# Tuning a nanobody against an IPT/TIG domain protein

Our starting design is a nanobody modelled against an IPT/TIG domain-containing protein from Betaproteobacteria.

Target: MNFLKLRRVVWATLFVCGTAMAAPHASVPSVATVGRPVAVTGGGFNPGALISVRVTGPGDTVSMAAVVVAADGSLTHTLVVAQDGAHRVQLLLADGSAATPELLFQATR

Starting nanobody: EVQLVESGGGLVQAGGSLRLSCVASGITIENLFMAWYRQPPGNERDWVATILQGVTAAADSVKGRFTVSRDNAKNTLYLQMNSLEPEDTATYYCWDVTNDIWGQGTLVTVSS

Folding the sequences together gives this model.
């Protein structure tokens, strides 16, 4: 009976179970219309924290906006893009490090 | 050419105050994600405070003592440091997070 292998499996299971308190997350529609509101939503952030929403668009255009996290750890930010094409959205922590993976959406006219 | 130049560092006794300035040239900082970092002697750089669109945040170790602000007319970022403690001794850096540009740093020494 390999008791040490069973203990390692329990350890791995505990890490998976504990990830419910895991990294912040965000979502954006994969397709958007130029000139129309696009909702960026997220959760798992520290309440009251400053989050920067960085949007990188065609021609390497960059914009940033400040969002303060809600009491439940969620955030919502509305953006409007002026150009058709590929856009990247990333949420940054107050220290400038990435809070979420980069999200992609396509804007159409 | 884009430059960030910090000034206002020096020697101060514990409990004292200093205001650091970061003057930007070649860019307008009004809508940029701007931050202060510090590097204590022999240690890594630590985040201090951040400003974006008038919203600010500060590290827990300096919250209530340090205030970040911006004067858009002078294109200058400030760090007001009050109730200074010896552990605040560090080189303080201005960082344009949006464009990933660092200043040269200004040394602050807090004596007991």
């Amino acid at each position: 009976m390999n008791f040490l292998k069973l203990r390692r499996v329990v350890w791995a299971t505990l890490f998976v179970c504990g990830t419910a308190m895991a990294a912040p997350h965000a979502s954006v529609p994969s397709v958007a219309t130029v000139g129309r509101p696009v909702a960026v939503t997220g959760g798992g952030f520290n309440p009251g924290a400053l989050i920067s929403v960085r949007v990188t668009g065609p021609g390497d255009t960059v914009s940033m906006a400040a969002v303060v996290v809600a009491a439940d750890g969620s955030l919502t930010h509305t953006l409007v893009v002026a150009q058709d094409g590929a856009h990247r959205v990333q949420l940054l922590l107050a220290d400038g490090s990435a809070a979420t993976p980069e999200l992609l959406f396509q804007a159409t006219r | 050419e884009v430059q960030l130049v910090e000034s206002g560092g020096g020697l101060v006794q514990a409990g004292g105050s200093l205001r650091l300035s970061c003057v930007a040239s070649g860019i307008t900082i009004e809508n940029l994600f701007m931050a202060w970092y510090r590097q204590p002697p022999g240690n890594e750089r630590d985040w201090v405070a951040t400003i974006l669109q008038g919203v600010t945040a500060a590290a827990d170790s300096v919250k209530g003592r340090f205030t970040v602000s911006r004067d858009n007319a002078k294109n200058t970022l400030y760090l007001q440091m009050n109730s200074l403690e010896p552990e605040d001794t560090a080189t303080y850096y201005c960082w344009d997070v949006t464009n990933d540009i660092w200043g040269q740093g200004t040394l602050v020494t807090v004596s007991s």

Every structure and binding outcome here is computed, not measured. Residues are numbered sequentially along each chain, without an antibody scheme, and belong to the binder unless labelled as the target's.

The nanobody sits across the target's strands and a neighbouring loop. F33 in CDR1 bridges the two, CDR2 lies mainly along the strands, and framework residues Y37 and W47 meet the loop. CDR3 adds W95 and T98. Each candidate mutates the baseline, the best design so far.

## 1. L52W/T98V

Q: L52 packs against target S52, M64, A65 and A66, and T98 against target M64. What is expected of L52W/T98V?

A: Binding is likely much impaired. No reliable pose emerges. Tryptophan may be too bulky, though T98V could share the blame.

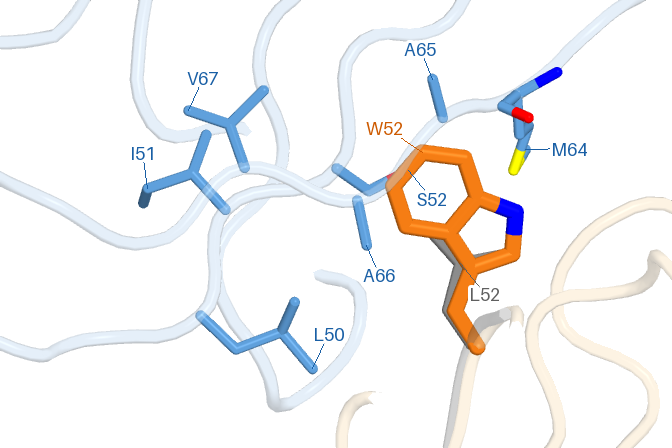
L52W overlaid on the baseline pose near target S52, M64 and A66, with the old side chain gray, the new orange and target residues blue. Here and below, any dashes link polar atoms that lie close in one sampled model; some don't hold up in repeat predictions, and the text doesn't count them.

## 2. F33W/V55G

Q: F33 touches target S52, M64, L92, A94 and G96, while V55 touches target L50 and A66. Is F33W/V55G a stronger binder?

A: No, it is predicted to be far weaker, with no convincing pose. The larger ring may crowd the site, while glycine gives up valine's nonpolar surface.

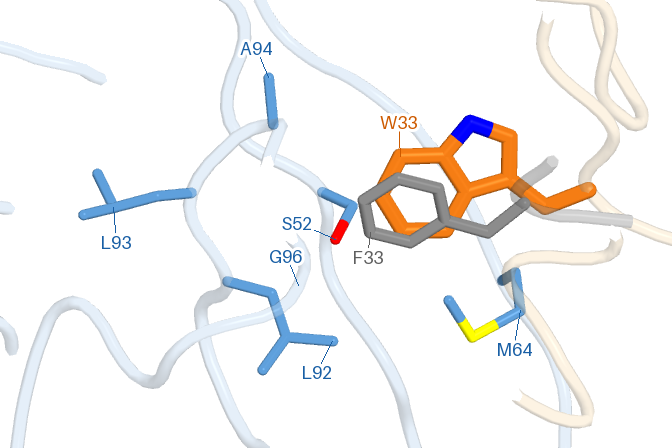
F33W near target M64, L92 and A94.

## 3. F33L/Q53G

Q: F33 spans strands and loop, while Q53 touches target A65 and hydrogen-bonds to target A66's backbone. How does F33L/Q53G affect affinity?

A: The computed effect is strongly negative. L33 keeps only target S52 and M64, and G53 makes no lasting contact. Both losses plausibly matter.

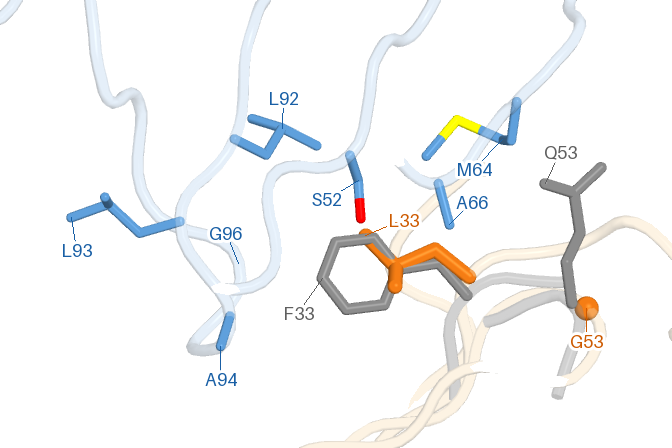
F33L/Q53G near target S52, M64 and A66.

## 4. Q53E

Q: Q53 meets target A65 and the backbone of target A66. Where does Q53E stand?

A: Behind the baseline, by prediction. E53 keeps both interactions and adds packing on target A66, so the contacts don't explain the drop. A charge beside nonpolar residues may carry a cost.

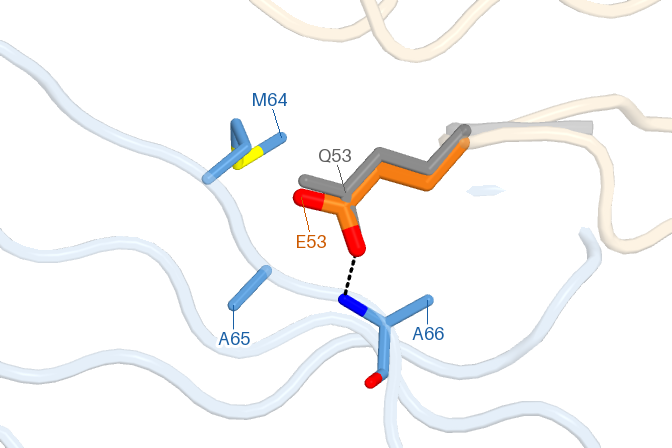
Q53E near target A65 and A66, with the old binder overlaid on the new pose.

## 5. F33I

Q: Say we make F33I, replacing the ring that reaches from target M64 to A94. Gain, loss or no real change?

A: A large predicted loss, leaving no trustworthy pose. Hydrophobicity alone seems insufficient: isoleucine branches close to the backbone and may fit poorly.

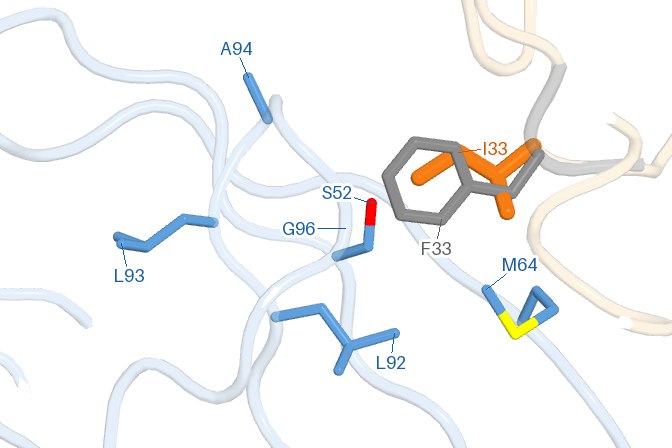
F33I near target M64, L92 and A94.

## 6. T50D

Q: T50 packs on target A94 and hydrogen-bonds to its backbone. Should T50D be avoided?

A: Yes, modelled binding drops sharply and the pose is uncertain. Aspartate probably suffers from burying a charge without offering threonine's hydroxyl donor.

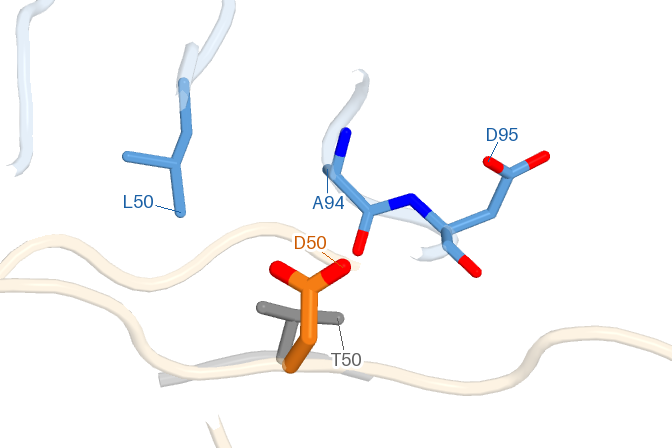
T50D overlaid on the baseline pose near target A94 and D95.

## 7. F33Y/A57G

Q: F33 lies against target M64 and the loop, and A57 against target L50. What is the outlook for F33Y/A57G?

A: Binding is likely far worse, with no dependable pose. Tyrosine's hydroxyl may lack room, or losing alanine's methyl may loosen CDR2.

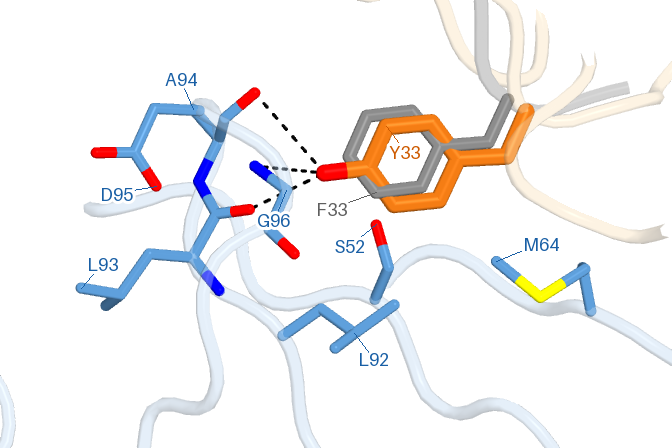
F33Y near target M64, A94 and D95.

## 8. L52T/V55S

Q: Together, L52 and V55 cover target L50, S52 and M64 through A66. Does L52T/V55S bind more strongly?

A: No, the prediction is much weaker, without a settled pose. Smaller, polar side chains probably cover this largely nonpolar patch poorly.

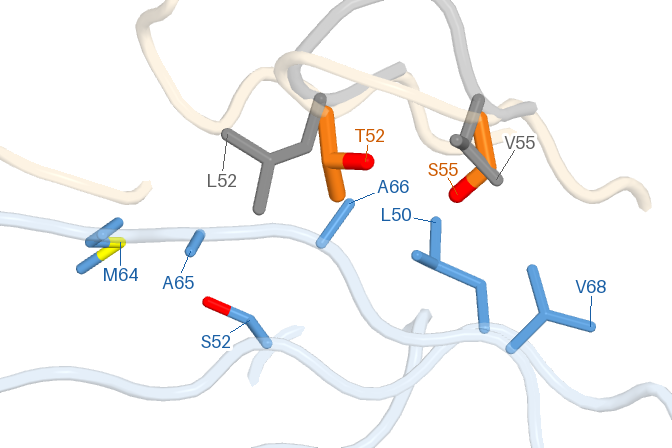
L52T/V55S overlaid on the baseline pose near target L50, M64 and A66.

## 9. L32N/Q53E

Q: L32 in CDR1 has no consistent target contact, while Q53 meets target A65 and A66. Is the effect of L32N/Q53E positive, negative or null?

A: Positive in the model, and both mutations enter the baseline. N32 also stays off the target, and E53 interacts as in candidate 4. Since Q53E alone fared worse, L32N makes the difference in this pairing. The contacts don't say why; perhaps it influences CDR1's shape.

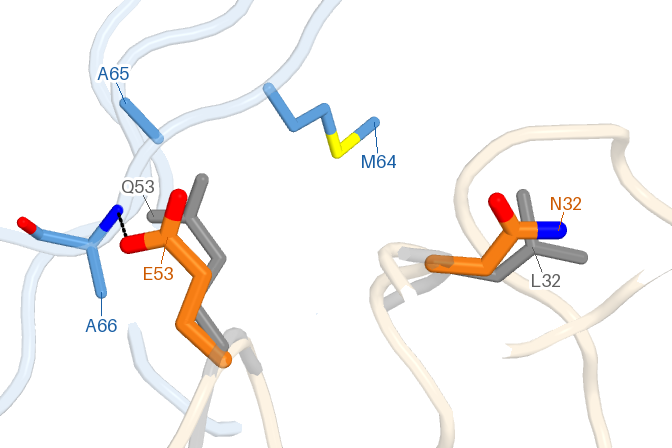
L32N/Q53E, with target M64, A65 and A66.

## 10. E53Q/G54D

Q: E53 packs on target A65 and A66, bonding to the latter's backbone, while G54 makes no regular contact. Where does E53Q/G54D stand?

A: It is predicted to trail the baseline. Q53 keeps the hydrogen bond but loses the packing, and D54 adds no contact. Lost packing or lost glycine flexibility could be responsible.

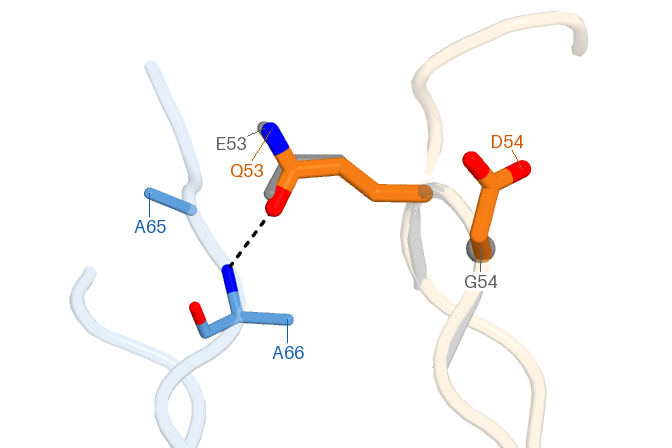
E53Q/G54D near target A65 and A66, with the old binder overlaid on the new pose.

## 11. L52D/T98Q

Q: L52 and T98 both rest on target M64. Say we introduce L52D/T98Q: gain or loss?

A: A heavy computed loss, with no credible pose. A charge amid nonpolar packing is a plausible cause, though T98Q is not tested separately.

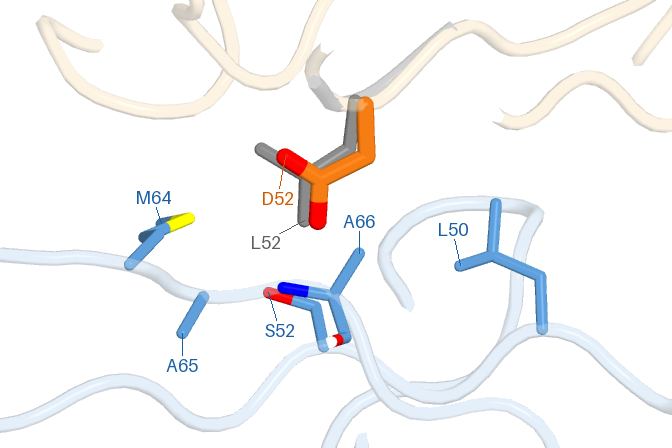
L52D overlaid on the baseline pose near target M64, A65 and A66.

## 12. L52F

Q: L52 fits against target S52 and M64 through A66. Should L52F be avoided?

A: Yes, predicted binding falls steeply. F52 touches the same residues, and V97's backbone gains a hydrogen bond to target R54. However, E53 loses its packing on target A65, and both E53 and the baseline's W47 lose hydrogen bonds, to target A66 and A94 respectively. The ring seems to displace neighbouring interactions.

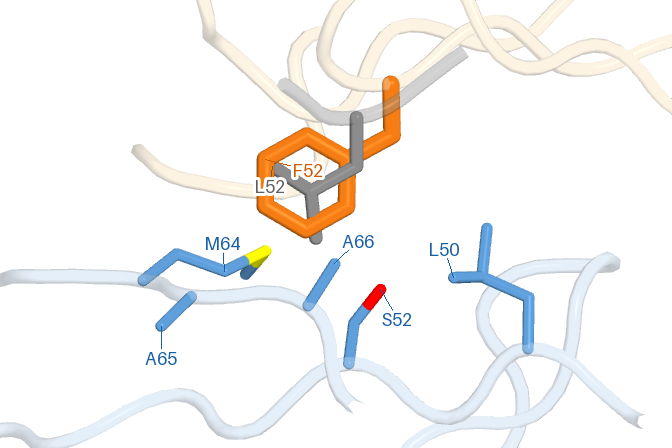
L52F near target S52, M64, A65 and A66.

## 13. T56I/T98I

Q: T56 grazes target L50, and T98 sits on target M64. What should we expect from T56I/T98I?

A: Binding is likely much reduced. I98 adds target V62, but I56 finds no stable contact and W47's bond to target A94 disappears. The extra bulk may shift the binder.

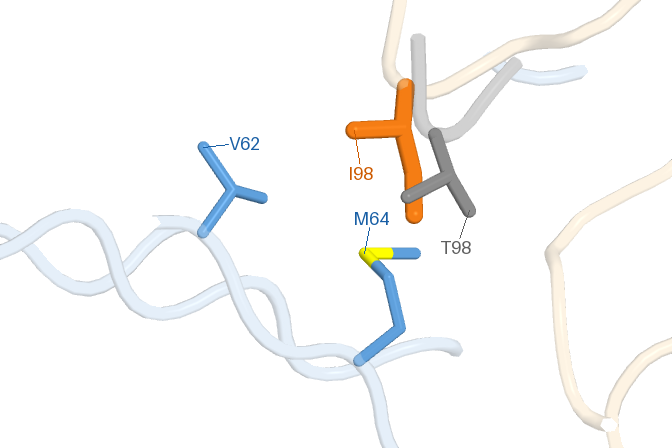
T98I near target V62 and M64.

## 14. T50V/A57Y

Q: T50 hydrogen-bonds to target A94, and A57 touches target L50. Is T50V/A57Y stronger?

A: No, it models as far weaker, and its placement is unresolved. Valine lacks threonine's hydroxyl and tyrosine needs much more room than alanine, so either could hurt.

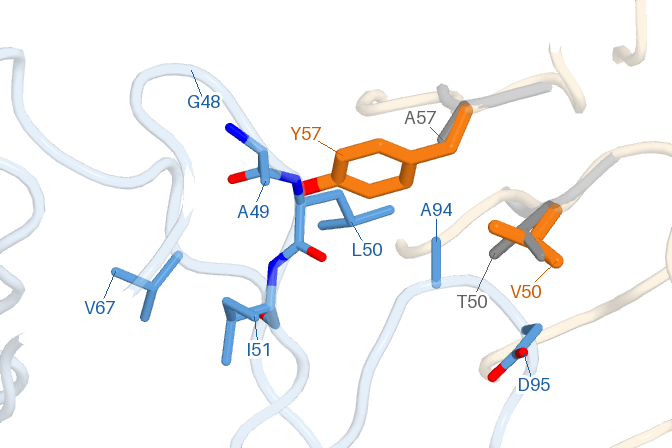
T50V/A57Y overlaid on the baseline pose near target L50 and A94.

## 15. L52K

Q: L52 covers target M64 and its neighbours. Which way does L52K move affinity?

A: The predicted effect is sharply negative, with no reliable pose. Lysine's charge probably lacks a partner on this uncharged patch.

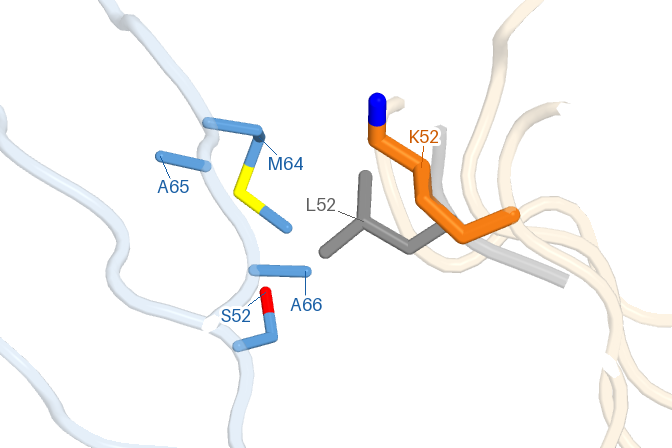
L52K near target S52, M64 and A66.

## 16. F33P/T56G

Q: F33 contacts both strands and loop, while T56 only brushes target L50. How does F33P/T56G compare?

A: Far behind in the prediction, with no clear pose. Proline may distort CDR1 and reach too little of the target, though T56G could contribute.

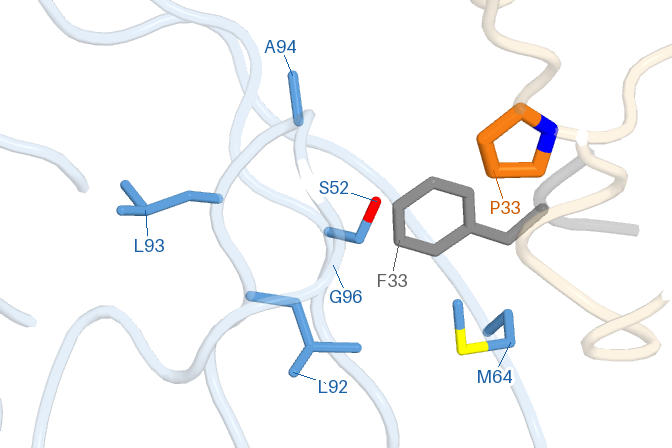
F33P near target M64, L92 and A94.

## 17. F33Q/E53I

Q: F33 packs on target M64 and the loop, and E53 bonds to target A66. Say we try F33Q/E53I: gain or loss?

A: A large expected loss, and the complex is poorly defined. Glutamine brings polarity to a mostly nonpolar site, while isoleucine's side chain cannot hydrogen-bond. Either may matter.

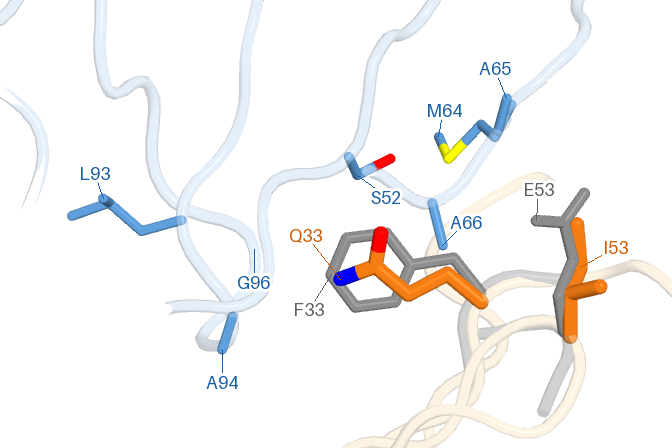
F33Q/E53I overlaid on the baseline pose near target M64, A66 and A94.

## 18. F33L/A57I

Q: F33 reaches from target S52 to G96, and A57 rests on target L50. Should F33L/A57I be avoided?

A: Yes, computed binding drops a long way. L33 touches only target M64 and L92, and I57 meets target A94 instead of L50. CDR3 gains contacts with target R54, V62 and G96, but W47 loses its hydrogen bond and L52 loses target S52 and A65. This suggests a shifted, poorer fit.

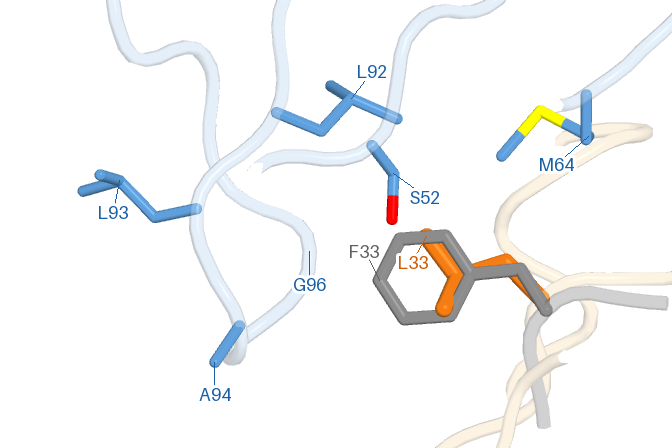
F33L near target M64, L92 and A94.

## 19. F33M

Q: F33 packs against target S52, M64, L92, A94 and G96. What is expected of F33M?

A: Binding is likely much improved, and F33M joins the baseline. M33 keeps target S52, M64 and A94 but gives up L92 and G96, so added contacts there are not the explanation. Its flexible, unbranched, nonpolar chain may settle between strands and loop more easily than rings, branched chains or polar glutamine.

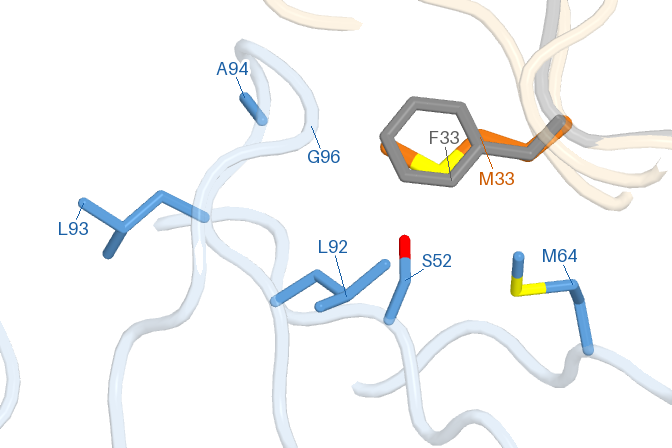
F33M near target S52, M64 and A94.

## What this target wants

The best design carries L32N/F33M/Q53E. It has a confidently modelled interface and is predicted to bind far better than the start.

Final nanobody: EVQLVESGGGLVQAGGSLRLSCVASGITIENNMMAWYRQPPGNERDWVATILEGVTAAADSVKGRFTVSRDNAKNTLYLQMNSLEPEDTATYYCWDVTNDIWGQGTLVTVSS

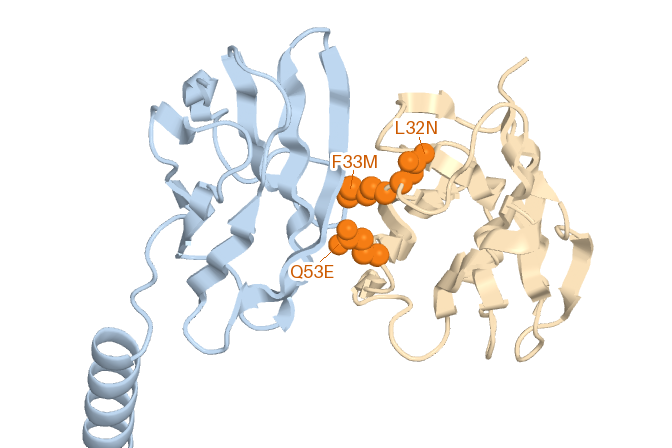
The final complex, with the target pale blue, the binder pale orange and mutated side chains as orange spheres.

The predictions favor closely fitted nonpolar side chains over the target's strands. Methionine suits position 33, bridging target M64 and A94. Leucine suits position 52, where every replacement tried fares far worse. V55 and A57 cover target L50, and T98 rests on target M64, though these three are only mutated in pairs with other positions.

Hydrogen bonds to the target's backbone complete the interface: W47 and T50 to target A94, Y37 to target D95, and E53 to target A66. W95 packs against target G96. Glutamate at 53 is favored only alongside N32, which sits off the interface.

The models argue against charges at 50 or 52, aromatic bulk at 52, and larger rings or branched chains at 33. They also caution against chasing new contacts at the expense of the existing backbone hydrogen bonds.